Nanobody edits against Rubinisphaera brasiliensis thioredoxin

Target thioredoxin: MAVKHANDSTFSQAVLQSNVPVLVDFHADWCPPCRMMDSTVNEIADELGPNADVVKVNVDDAQETAASYGIRSIPTFAVVHNGQVQTQLTGVVPKDQLLTELQRFTTM

Starting nanobody (VHH): DVQLQESGGGLVQAGGSLRLSCAASGSIDSFFAIGWWRQAPGKEREFVARIDQYGRILLADSVKGRFTISIDSAENTLALQMNRLKPEDTAVYYCFAFDWGDYWGQGTQVTVSS

Co-folded model of the target and the binder:
Amino acid sequence: MAVKHANDSTFSQAVLQSNVPVLVDFHADWCPPCRMMDSTVNEIADELGPNADVVKVNVDDAQETAASYGIRSIPTFAVVHNGQVQTQLTGVVPKDQLLTELQRFTTM
Amino acid sequence: DVQLQESGGGLVQAGGSLRLSCAASGSIDSFFAIGWWRQAPGKEREFVARIDQYGRILLADSVKGRFTISIDSAENTLALQMNRLKPEDTAVYYCFAFDWGDYWGQGTQVTVSS
Repeated sequence: MAVKHANDSTFSQAVLQSNVPVLVDFHADWCPPCRMMDSTVNEIADELGPNADVVKVNVDDAQETAASYGIRSIPTFAVVHNGQVQTQLTGVVPKDQLLTELQRFTTM
Repeated sequence: DVQLQESGGGLVQAGGSLRLSCAASGSIDSFFAIGWWRQAPGKEREFVARIDQYGRILLADSVKGRFTISIDSAENTLALQMNRLKPEDTAVYYCFAFDWGDYWGQGTQVTVSS
């Protein structure tokens, strides 16, 4: 699956109403540690295909969403399933750790 | 090791002005972002203002038109000019810097009386 993008107006549809688990990547353009994670996030999307979604949220374009989830540091990754945040991980996170958290909720 | 130290907090009447400063131990121009957050009693810490490494400024909607953020490279300081202060601006104000890690100052109290 391709990586999706959301802002304050599209977050609920893209993330909260998703029928599959969602990995949310909170980031900003000025954040080199966030850019280090781009290939990791793309690989996760490709590997899980239709079994999960990956959604990027730029905190400069989604201030209300970032505030409501307490995002004070980036990158932050959230695993959302059935409209509820299951876990949040901050910083540069190994791919296998993100996969492990997300796959808790896939129907493989 | 980055140290940030705020100054300029205090008591001010509503409608007044206050200028906060933040001194950094390293070059203030080297951060990916630098800015201000605040925390009112019983509330979560909230974003106030940021300058990113490209010089772009973001202000929270609640302070737009009243607050101005700036860097003085010669003095190696970050400033927050706060005008037309309201009682709801009462909070501890934190200097915040980001590079490969997060750095927070100790905070400075701003109290706005009616």

The site centres on target W30 and the mostly nonpolar C31, P32, P33 and M36. It is bordered by the target's acidic D29, a helical stretch carrying D60, Q63 and E64, and a loop carrying R72, S73 and I74. The starting binder surrounds target W30 with all three CDR loops, while CDR2 also reaches target D60 and CDR3 reaches target S73. Numbering is sequential along each chain and follows no antibody scheme.

All structures and outcomes here are predictions from a structural model, unverified by experiment. Each trial edits the parent, meaning the best design so far.

Trial 1. In our computational screen, Y54H with L59T is predicted to weaken binding greatly. In the parent, binder Y54 lies against target W30, and binder L59 grazes target Q63. The variant cannot be placed reliably on the target. Histidine may cover the tryptophan less well than tyrosine, but the two edits are not separated.

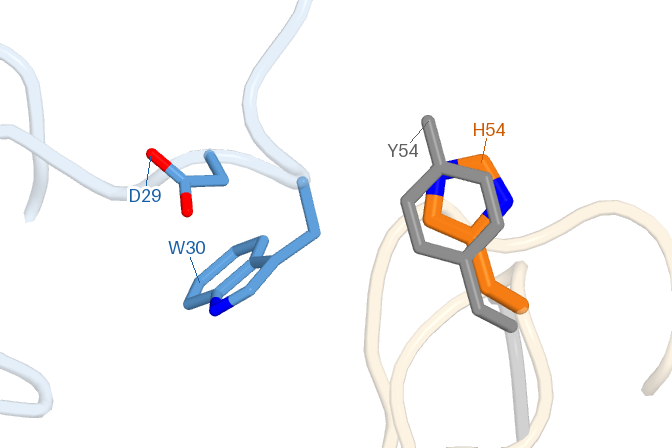
Y54H near target D29 and W30, with the old side chain gray, the new one orange and target residues blue. Here and below, any dashes link polar atoms that lie close in one sampled model; the description keeps to bonds found in a majority of the models.

Trial 2. Q53I and F98M give what is likely a better binder than the parent, by prediction. Binder Q53 hydrogen-bonds to the backbone of target W30, whereas I53 only brushes that residue. Binder M98 keeps target W30 but exchanges C31 and P33 for I74. Elsewhere, binder R56 gains a salt bridge to target D29, and binder W104 meets target R72. These contacts may contribute, though neither edit can be credited alone. Both are carried forward.

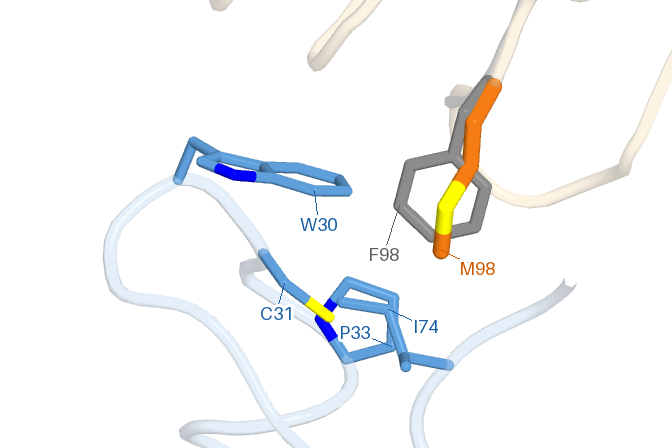
F98M among target W30, C31, P33 and I74.

Trial 3. F32L with D52T is expected to leave the binder holding the target far less tightly. Binder F32 covers target W30, P32 and P33, and binder D52 also rests on W30. No dependable pose emerges for the variant. Leucine lacks the flat aromatic face that suits tryptophan and proline rings, which may be part of the cost.

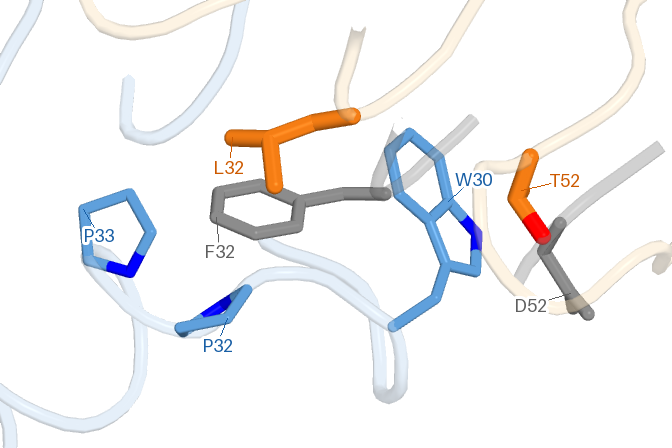
F32L and D52T beside target W30, P32 and P33.

Trial 4. The D102E variant is assessed here, and its predicted binding is far weaker than the parent's. Binder D102 hydrogen-bonds to target S73, while the variant's placement is uncertain. Glutamate keeps the charge and adds a methylene, which suggests that side-chain length matters here.

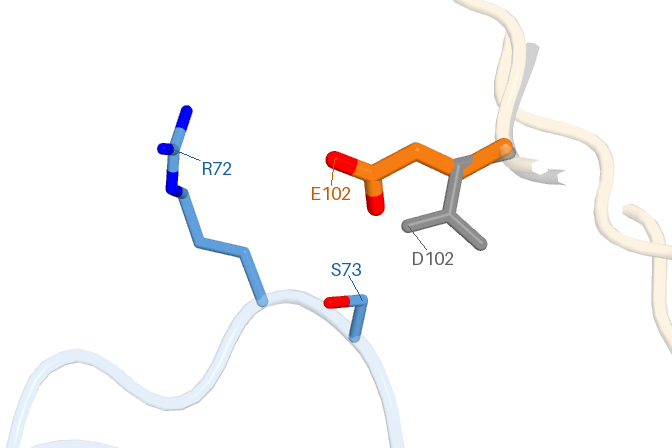
D102E beside target R72 and S73.

Trial 5. Carrying L59N and F96Y, the binder is predicted to bind better than the parent. Binder position 59 skims target Q63 before and after. Binder Y96 keeps the light contact of F96 with target R72 and now also brushes S73, while binder W104 loses its packing against target R72. More polar side chains may suit this polar rim, but such faint contacts explain little. Both edits are carried forward.

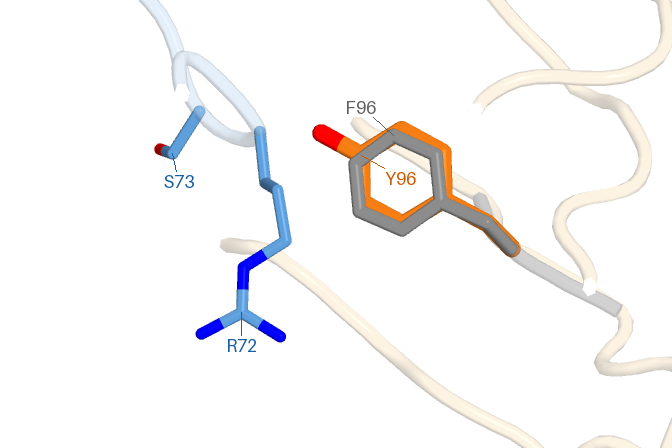
F96Y beside target R72 and S73.

Trial 6. If D52S is made, the binder is expected to bind much worse. Binder S52 still rests on target W30, and the edit removes a negative charge near target D60, so the contacts do not explain the loss. The aspartate may help organize CDR2, perhaps through the binder's own R50 or R56.

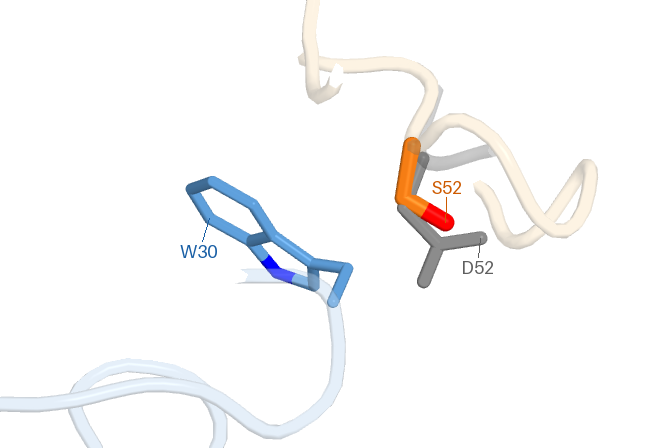
D52S against target W30.

Trial 7. In our computational screen, M98F is predicted to strengthen binding. The restored phenylalanine keeps target W30 and P33 and trades I74 for C31. Binder D102 now also packs against target S73, while binder F32 loses target P33. A rigid ring probably fits this patch better than flexible methionine, which suggests that the gain in trial 2 came despite F98M, although the background differs. F98 is carried forward with I53, N59 and Y96.

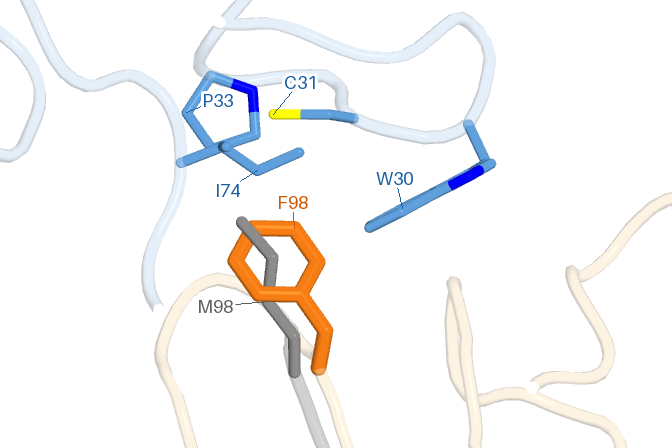
M98F among target W30, C31, P33 and I74.

Trial 8. F98M and W100H make a binder predicted to be far poorer than the parent. Binder F98 contacts target W30, C31 and P33, and binder W100 spans target P32, P33 and M36. The variant has no reliable pose. Methionine is already disfavored in trial 7, and the smaller, more polar histidine may add to the loss on this nonpolar surface.

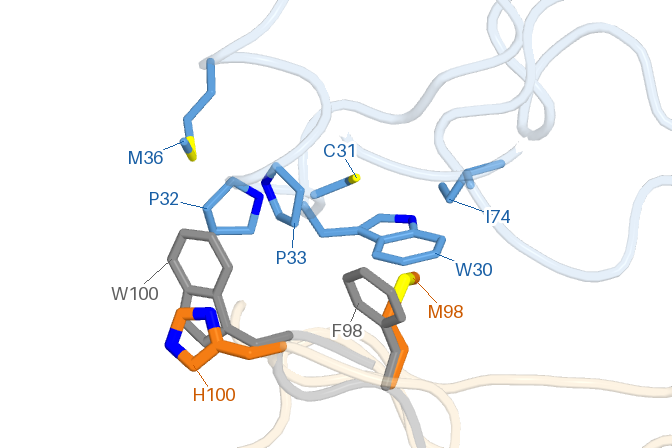
F98M and W100H laid onto the parent's pose, with target W30, P32, P33 and M36.

Trial 9. I53L with L58E probably leaves the binder attached much less tightly, as modelled. Binder I53 has only a glancing contact with target W30, whereas binder L58 sits against target D60 and Q63. The new contacts are uncertain. Glutamate could be repelled by target D60, though its effect is not isolated.

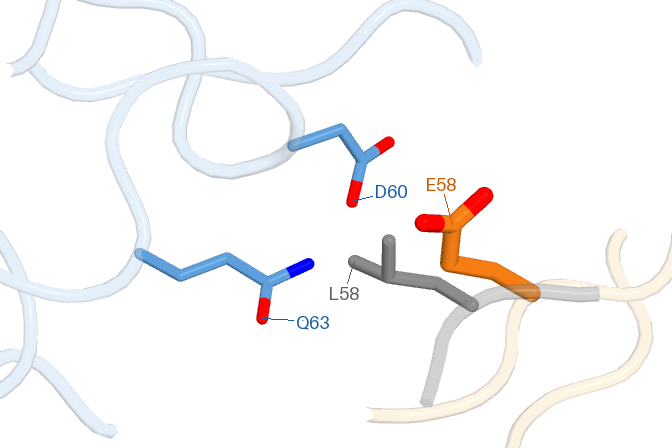
L58E beside target D60 and Q63.

Trial 10. For the Y96R and F98P variant, computed binding is far weaker than the parent's. Binder Y96 lightly touches target R72, and binder F98 lies on target W30, C31 and P33. No convincing complex is found. Arginine would bring a positive charge toward target R72, while proline removes the aromatic ring and constrains the CDR3 backbone. Either could be responsible.

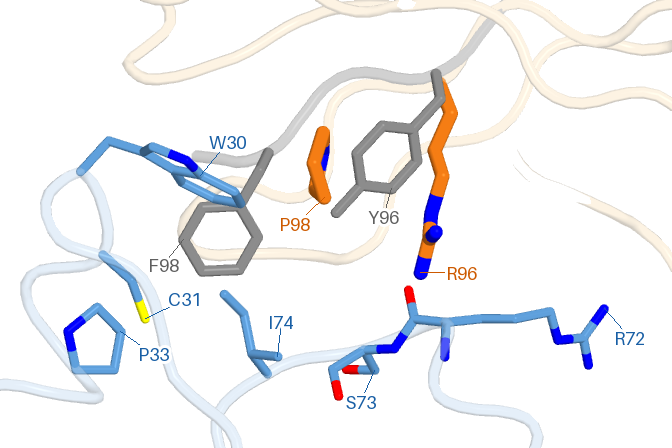
Y96R and F98P laid onto the parent's pose, with target W30, C31, P33 and R72.

Trial 11. Carrying R50M and R56K, the binder is predicted to bind far worse than the parent. Binder R50 lies against target W30 and forms a salt bridge with D60, while binder R56 pairs with target D29. The variant's position is unresolved. Methionine cannot form a salt bridge, and lysine has less reach than arginine, so both pairings may suffer.

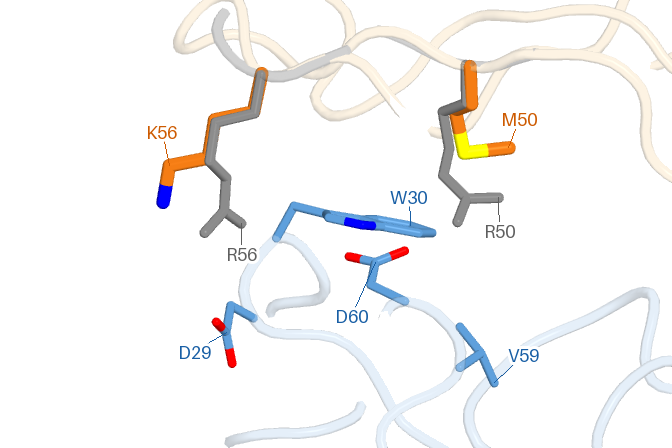
R50M and R56K laid onto the parent's pose, with target D29, W30, V59 and D60.

Trial 12. If F32M and N59Y are made, the binder is expected to bind much worse. Binder M32 keeps target P32 but loses the contact that F32 makes with target W30. Binder Y59, like N59, only grazes target Q63. Reduced cover of the tryptophan is a plausible cause, but N59Y may contribute too.

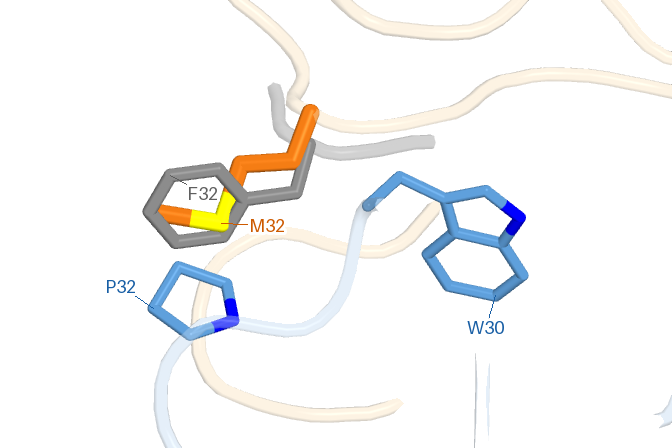
F32M beside target W30 and P32.

Trial 13. R56F with L58F is predicted to leave the binder far less tightly bound. In the parent, binder R56 pairs with target D29, and binder L58 rests on target D60 and Q63. The variant cannot be positioned with confidence. One phenylalanine removes the charge needed for the salt bridge, and the other may be too bulky beside the target's helix.

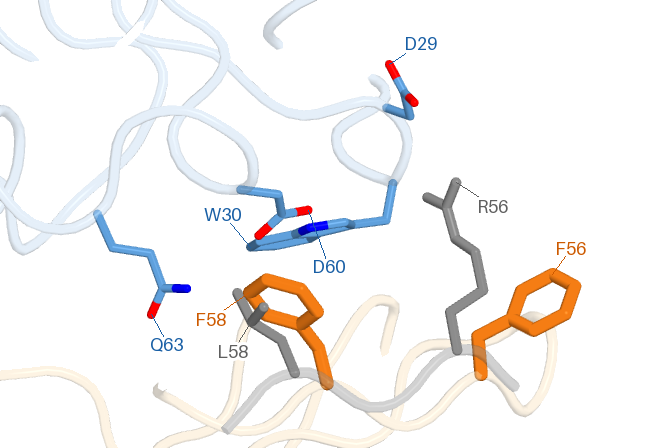
R56F and L58F near target D29, W30, D60 and Q63.

Trial 14. The D99N variant is assessed here, and its predicted binding is about on par with the parent's. Neither binder D99 nor N99 makes a lasting contact with the target, which probably explains why the charge matters little. The edit is not carried forward.

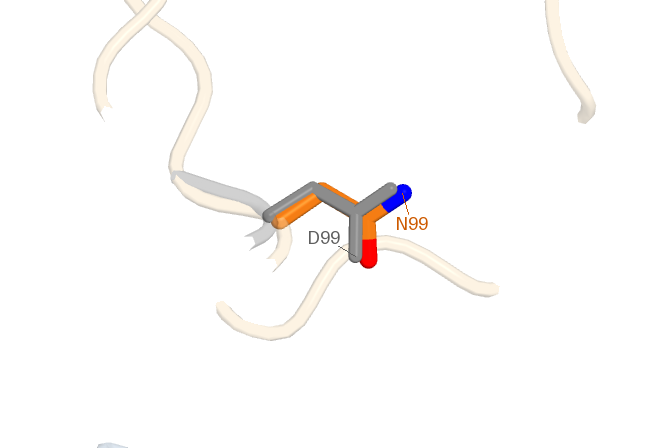
D99N, with no target residue close enough to be drawn.

Trial 15. Carrying A33W and D52K, the binder is modelled as binding far worse than the parent. Binder A33 and D52 both sit against target W30, and the variant yields no trustworthy pose. Lysine could in principle pair with target D60, but both edits enlarge side chains where there is probably little room.

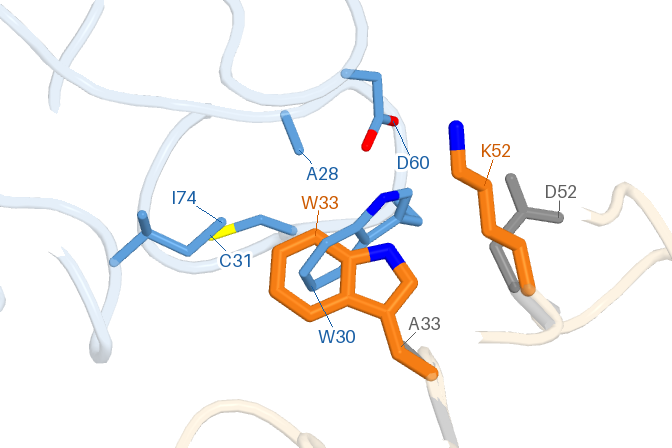
A33W and D52K laid onto the parent's pose, with target W30, C31, D60 and I74.

Trial 16. If L58A and F98M are made, the binder is expected to bind much worse. Binder A58 hardly reaches target D60 and Q63, which L58 covers, and binder M98 swaps target C31 for I74. Binder F32 regains target P33, and binder D52 is no longer close to target D60, but these changes do not compensate. Lost packing on the helix may compound the cost of methionine.

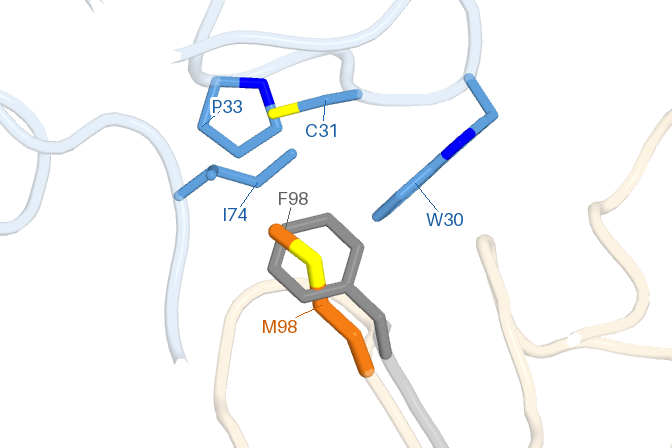
F98M among target W30, C31, P33 and I74.

Trial 17. In our computational screen, D52I with L58S is predicted to weaken binding sharply. Binder D52 contacts target W30, and binder L58 contacts target D60 and Q63, but their replacements cannot be located reliably. Losing the aspartate is costly by itself in trial 6, and serine may be too short to stand in for leucine.

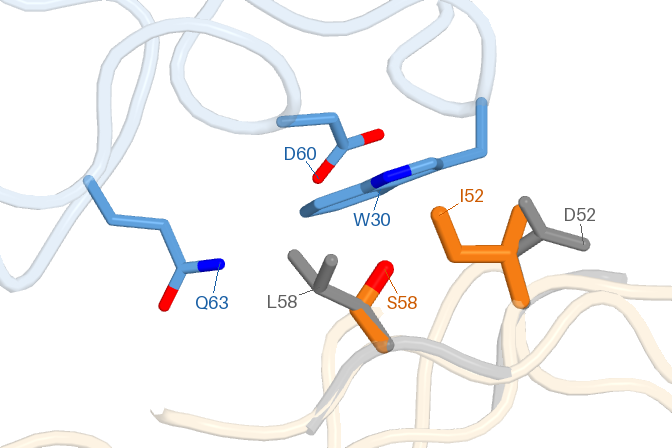
D52I and L58S laid onto the parent's pose, with target W30, D60 and Q63.

Trial 18. D52E and Y54T give a binder expected to be far poorer than the parent. Binder D52 and Y54 both flank target W30, and the variant has no well-defined pose. Glutamate keeps the charge but may be too long, while threonine offers the tryptophan no aromatic ring.

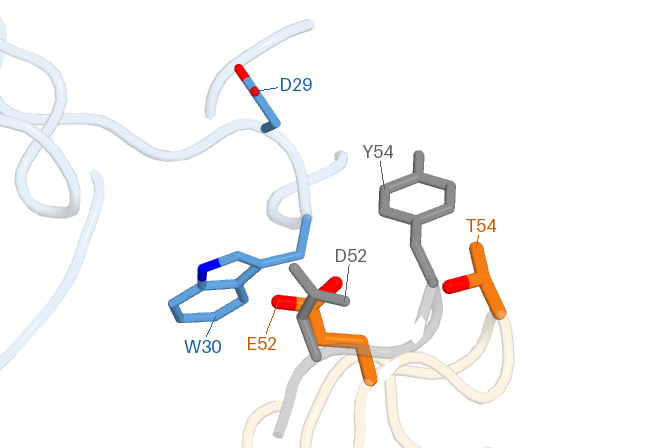
D52E and Y54T near target D29 and W30.

Trial 19. F32T with Y54V probably leaves the binder far less tightly bound, as computed. Binder F32 covers target W30 and P32, and binder Y54 also meets W30. The variant's binding geometry is uncertain. Both edits replace aromatic rings with small branched side chains, which would plausibly leave target W30 more exposed.

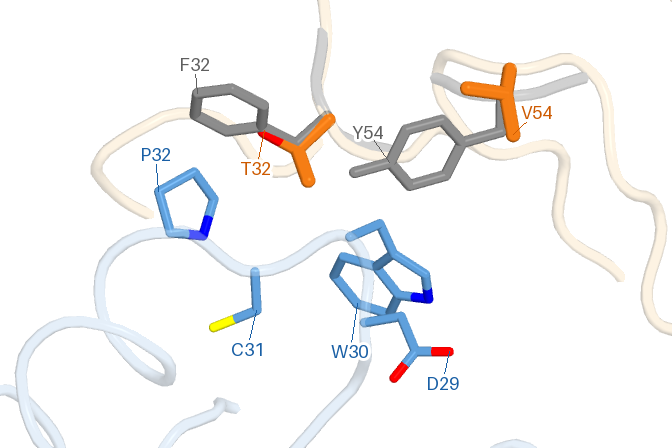
F32T and Y54V laid onto the parent's pose, with target D29, W30, C31 and P32.

The best design overall comes from trial 7. It differs from the start by Q53I, L59N and F96Y, and it is predicted to bind far better, with a confidently modelled interface.

Final nanobody: DVQLQESGGGLVQAGGSLRLSCAASGSIDSFFAIGWWRQAPGKEREFVARIDIYGRILNADSVKGRFTISIDSAENTLALQMNRLKPEDTAVYYCYAFDWGDYWGQGTQVTVSS

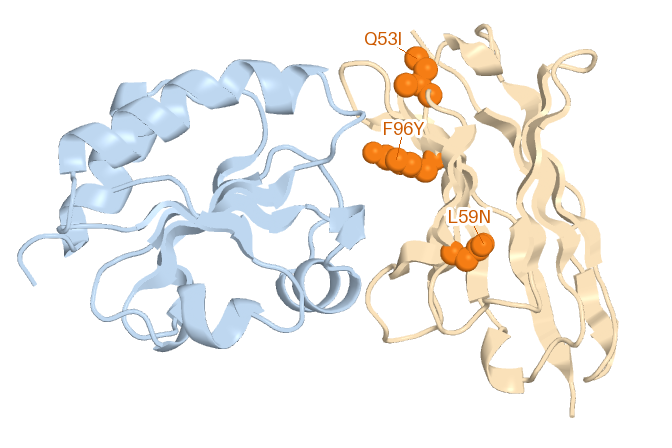
The final complex, with the target pale blue, the binder pale orange and side chains that differ from the start as orange spheres.

The predictions favor a binder that encloses target W30 and covers the neighboring prolines. That means aromatic rings at binder F32, Y54, F98 and W100, with a small A33 and an aspartate at 52. Around this core, they favor binder R50 and R56 opposite target D60 and D29, a medium-sized nonpolar L58 against the target's helix, and a short acidic D102 at target S73. Single edits support the preferences at binder positions 52, 98 and 102, while the rest are inferred from contacts and paired edits.

The retained edits all lie at the rim, where binder I53, N59 and Y96 make little contact with the target. The predictions argue against shrinking the core aromatics, crowding target W30, removing the salt-bridging arginines, lengthening binder D102, or replacing binder D52 merely because it sits near a like charge.